The target was a DUF1902 domain-containing protein from Streptosporangiaceae, and the sequence used may represent a single domain of it.

Target sequence: MTAHRLTFKVTRSRALDTGEDVWVALAVGAPGSVSGESLAELVEEVEAVKHFCLGLPKETPVSVEYVYELPGLPQDVLTSYRRERAHLDESARAIAVRLREAGLSERDSAMLLDVPESRTDLLERSA

The site combined the target's strand residues V24, L26 and S33 to S35, a loop from A30 to G32, a helical face spanning E45 to L54, and a loop from G55 to K58. The binder was a helical miniprotein of 65 residues.

Starting sequence: MPAIVKQFFENLRRYLNSLKPSEHREALVYARRQLLEMLKRVPSERDKAEAIRAFIELAEEFLSQ

Every structure and binding outcome here came from a computer model, and none was measured. Each round tried a mutation on the working design, the best one so far.

Round 1 tried A31->N in the binder's second helix. The starting design had no reliable placement on the target, so the alanine had no known partners. The variant came out behind in the prediction. It could not be placed reliably either, leaving no contacts to explain the result.

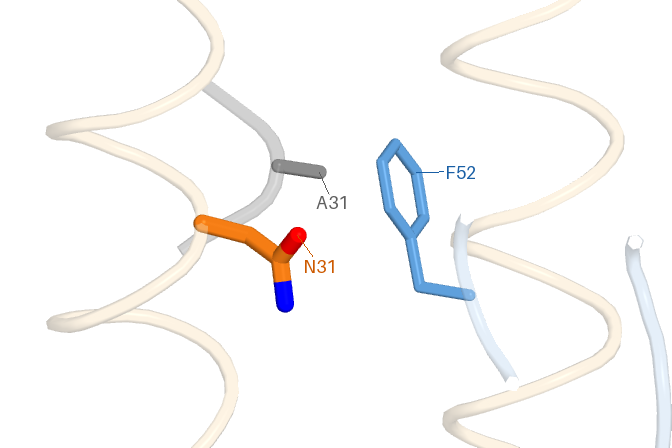
A31->N near target F52, with the old side chain in gray, the new one in orange and target residues in blue. Here and below, any dashes link polar atoms that lie close in one sampled model; the text counts only contacts that most of the models share.

Round 2 moved to the first helix with S18->L, again with no contacts to go on. The prediction put this variant behind as well. Exchanging a small polar side chain for a larger, greasy one left the binding mode unresolved.

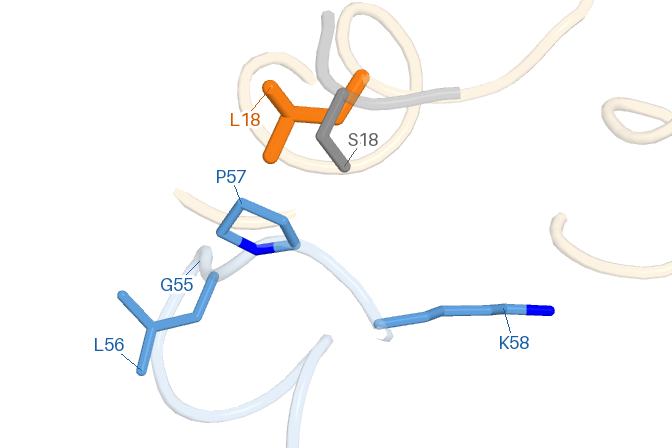
S18->L with target G55, L56, P57 and K58.

Round 3 made I4->M near the start of that helix, where the isoleucine's partners were likewise unknown. It came out level in the prediction, and the starting design stayed. Both residues are hydrophobic and similar in size, and neither gave a dependable complex.

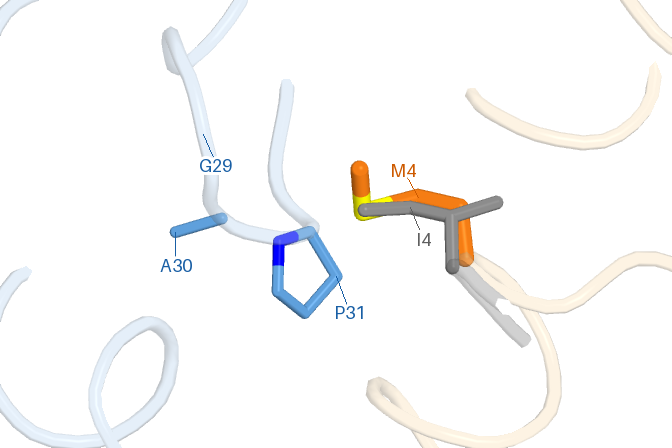
I4->M with target G29, A30 and P31.

Round 4 tested F8->M, a turn further along, at another position without assignable contacts. This one came out far ahead in the prediction and became the working design. The binder now had a credible placement, with its M8 resting against target P31 and F52. A flexible methionine may have fitted around those rings where a rigid phenylalanine could not.

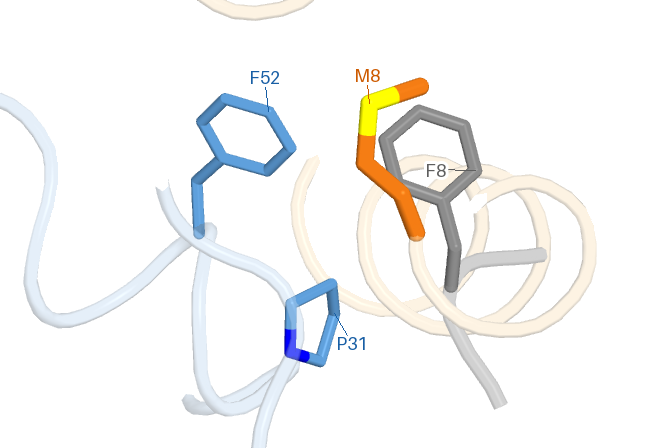
F8->M with target P31 and F52.

Round 5 tried R41->Y in the second helix, where the arginine lay against target L26 and hydrogen-bonded to target S33. The variant finished behind in the prediction. Tyrosine kept the L26 contact but lost the hydrogen bond, and binder E37 slipped off target V34. The stiff ring was probably a poor substitute for arginine's long reach and polar tip.

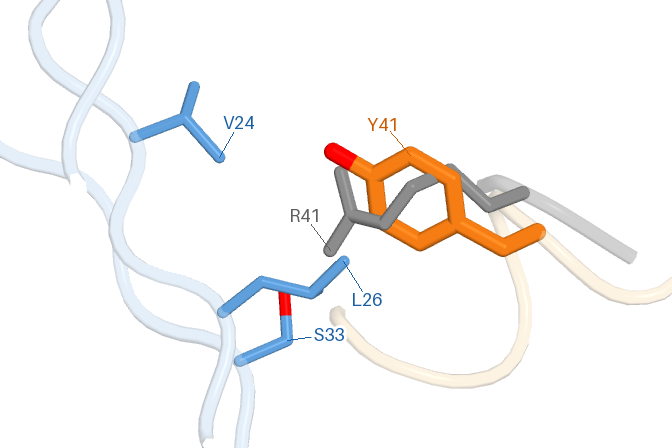
R41->Y with target V24, L26 and S33.

Round 6 replaced the same arginine, with its contacts to target L26 and S33, through R41->M. Again the prediction placed it behind. Methionine also touched L26, with the same losses as tyrosine. Since a flexible chain failed too, arginine's charged end seemed to matter more than flexibility.

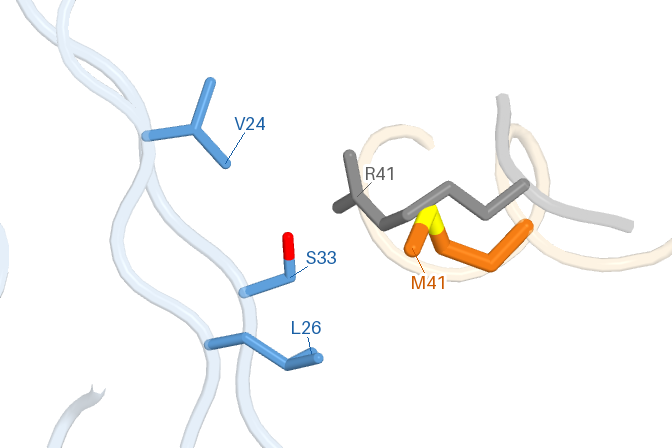
R41->M with target V24, L26 and S33.

Round 7 made E23->L at the beginning of the second helix, where the glutamate formed a salt bridge with target K58. It came out far behind in the prediction, and the model could no longer place the binder with confidence. Leucine cannot pair with lysine's charge, which suggested that the bridge helped anchor this end of the interface.

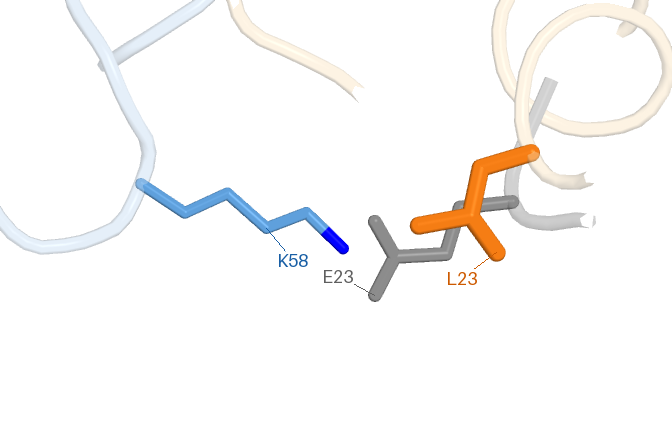
E23->L with target K58.

Round 8 revisited the first helix with S18->V, the serine now sitting against target P57. In the prediction the variant fell far behind, and it lost its defined placement. Valine and the earlier leucine are both larger and less polar than serine, so this position may have needed something small or polar.

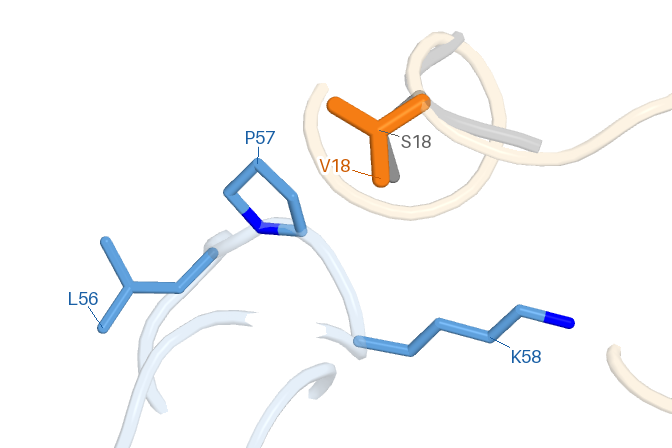
S18->V, laid onto the earlier design's pose, with target L56, P57 and K58.

Round 9 tested M38->G, at a second-helix methionine that leaned on target P31. The result was far behind in the prediction, with no dependable complex. Glycine removes the side chain and tends to loosen a helix, and either effect could have been responsible.

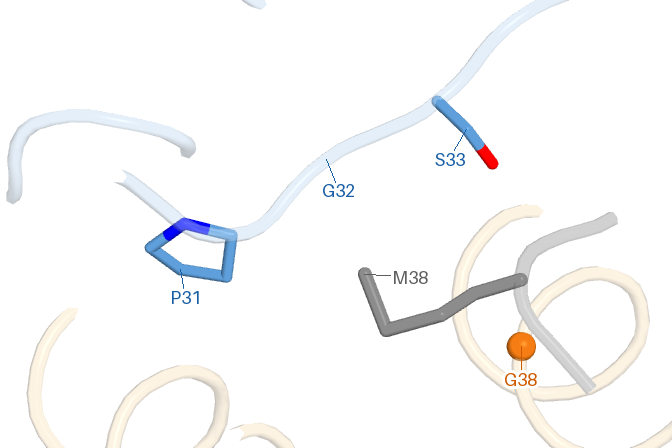
M38->G with target P31, G32 and S33.

Round 10 applied I4->G to the first-helix isoleucine, which also touched target P31. This variant came out behind in the prediction. Glycine only grazed the proline. Given that methionine had been tolerated earlier, the position probably needed hydrophobic bulk more than a particular shape.

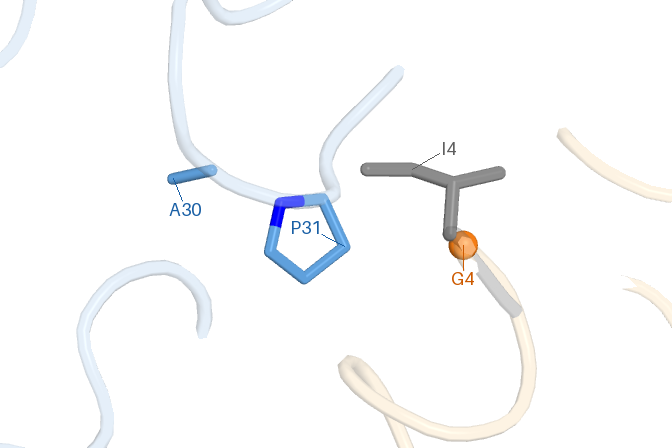
I4->G with target A30 and P31.

Round 11 tried E37->S in the second helix, where the glutamate lay along target S33 and V34 and hydrogen-bonded to target S35. The prediction had it about even, so the working design stood. Serine touched and hydrogen-bonded to target S33, perhaps making up for the contacts it gave up.

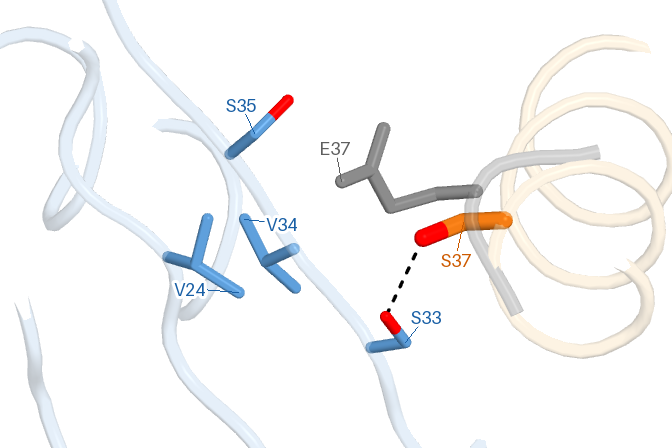
E37->S with target V24, S33, V34 and S35.

Round 12 made E37->Q at that same glutamate along the target's strand. It too came out level in the prediction and was not kept. Glutamine touched only target S33, and binder R41 lost its hydrogen bond to that serine. The glutamate's charge thus looked dispensable, and the lost hydrogen bond alone probably did not explain rounds 5 and 6.

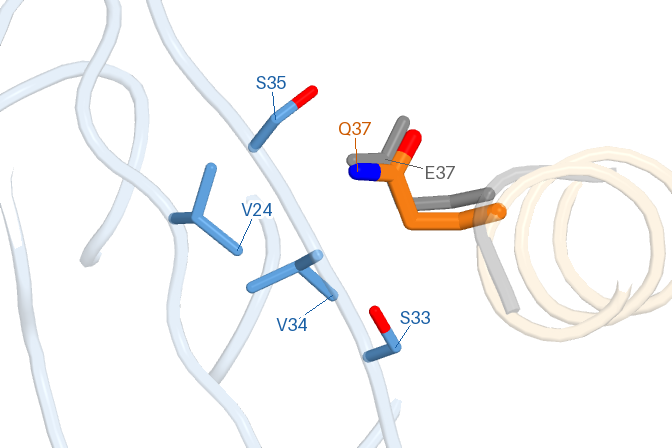
E37->Q with target V24, S33, V34 and S35.

Round 13 tested Y15->V in the first helix, where the tyrosine spanned target H51, F52 and K58. The prediction left it far behind, without a trustworthy placement. A short, branched valine presumably could not cover the surface that the aromatic ring had bridged between the target's helix and loop.

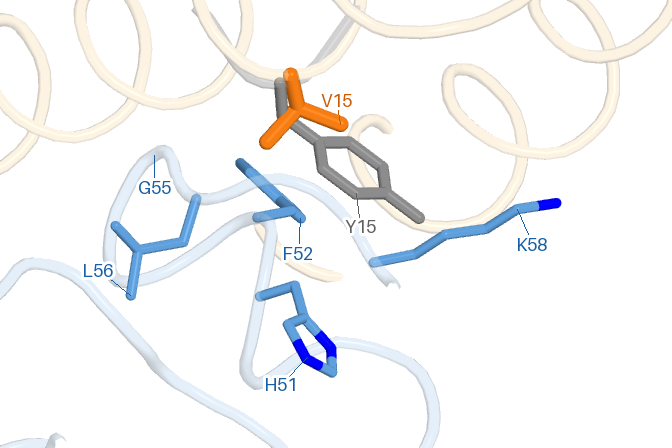
Y15->V, laid onto the earlier design's pose, with target H51, F52, G55, L56 and K58.

Round 14 made Y30->H in the second helix, whose tyrosine rested on target A48 and V49. The variant came out far ahead in the prediction and took over as the working design. Histidine stayed against V49 and added a hydrogen bond to target E45. The smaller, polar ring seemed to suit a spot where hydrophobic surface bordered an acidic residue.

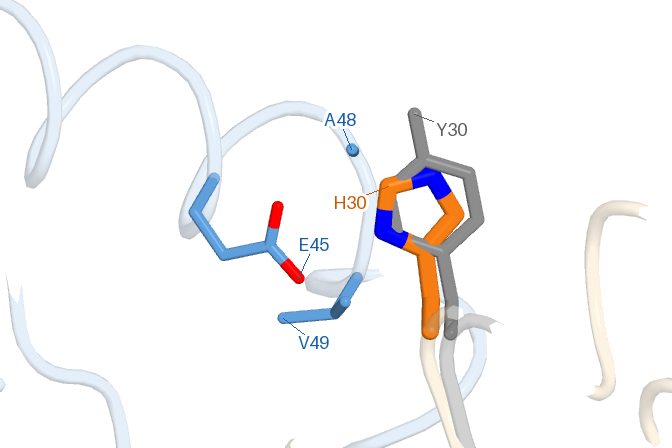
Y30->H with target E45, A48 and V49.

Round 15 tried Q34->T a turn along, where the glutamine touched target G32, S33 and F52 and hydrogen-bonded to the backbone of that serine. It came out ahead in the prediction and was carried forward. Threonine kept G32 and F52 but let go of S33, while binder M38 gained contact with target G32. The shorter side chain may have let the helix settle closer, outweighing the lost hydrogen bond.

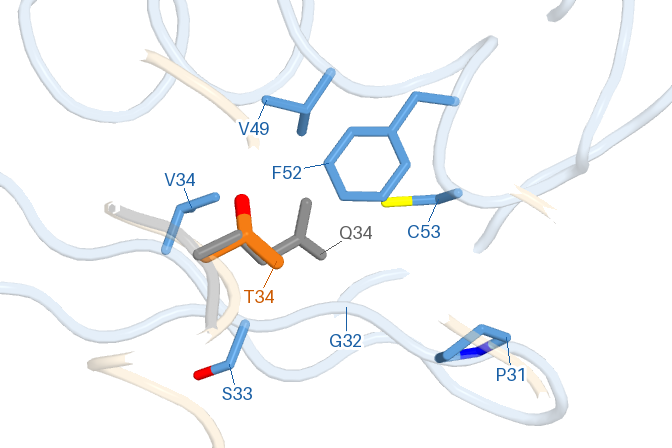
Q34->T with target P31, G32, S33, V34, V49, F52 and C53.

Round 16 tested R14->K in the first helix, where the arginine lay against target G55. The prediction showed a tie, and the arginine stayed. Lysine made the same contact, so either long, positive side chain apparently served.

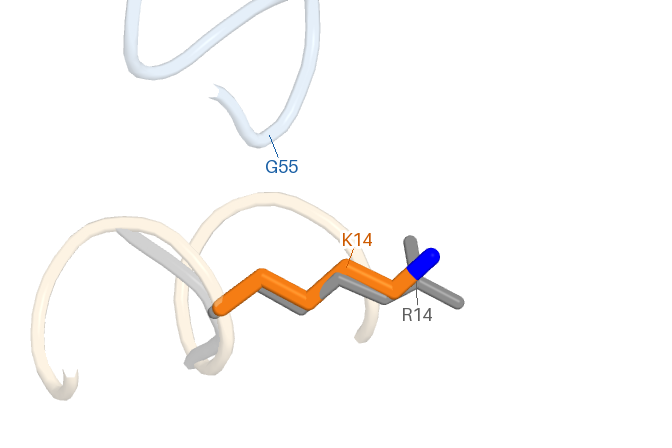
R14->K with target G55.

The best design overall carried F8->M/Y30->H/Q34->T. It came out far ahead of the start in the prediction, with a confidently modelled interface.

Final sequence: MPAIVKQMFENLRRYLNSLKPSEHREALVHARRTLLEMLKRVPSERDKAEAIRAFIELAEEFLSQ

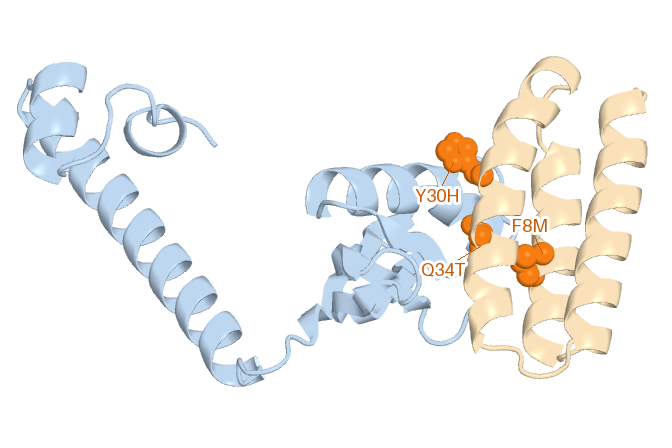
The whole final complex, with the target in pale blue, the binder in pale orange and side chains that differ from the start as orange spheres.

The predictions favored a binder that gathered hydrophobic side chains around target P31 and F52: flexible methionine at binder position 8, bulk at 4 and 38, and a compact threonine at 34. Toward the target's H51 to K58 stretch, they favored aromatic Y15, small S18 and acidic E23 on the binder. Target E45 was best met by the hydrogen-bonding ring of binder H30, alongside a salt bridge from binder R33 that was never tested. Arginine was preferred at binder position 41, while 14 and 37 tolerated the polar replacements tried. The changes to avoid, by these predictions, were stripping side chains away from target P31, shrinking binder Y15, and replacing binder S18, E23 or R41 with more hydrophobic residues.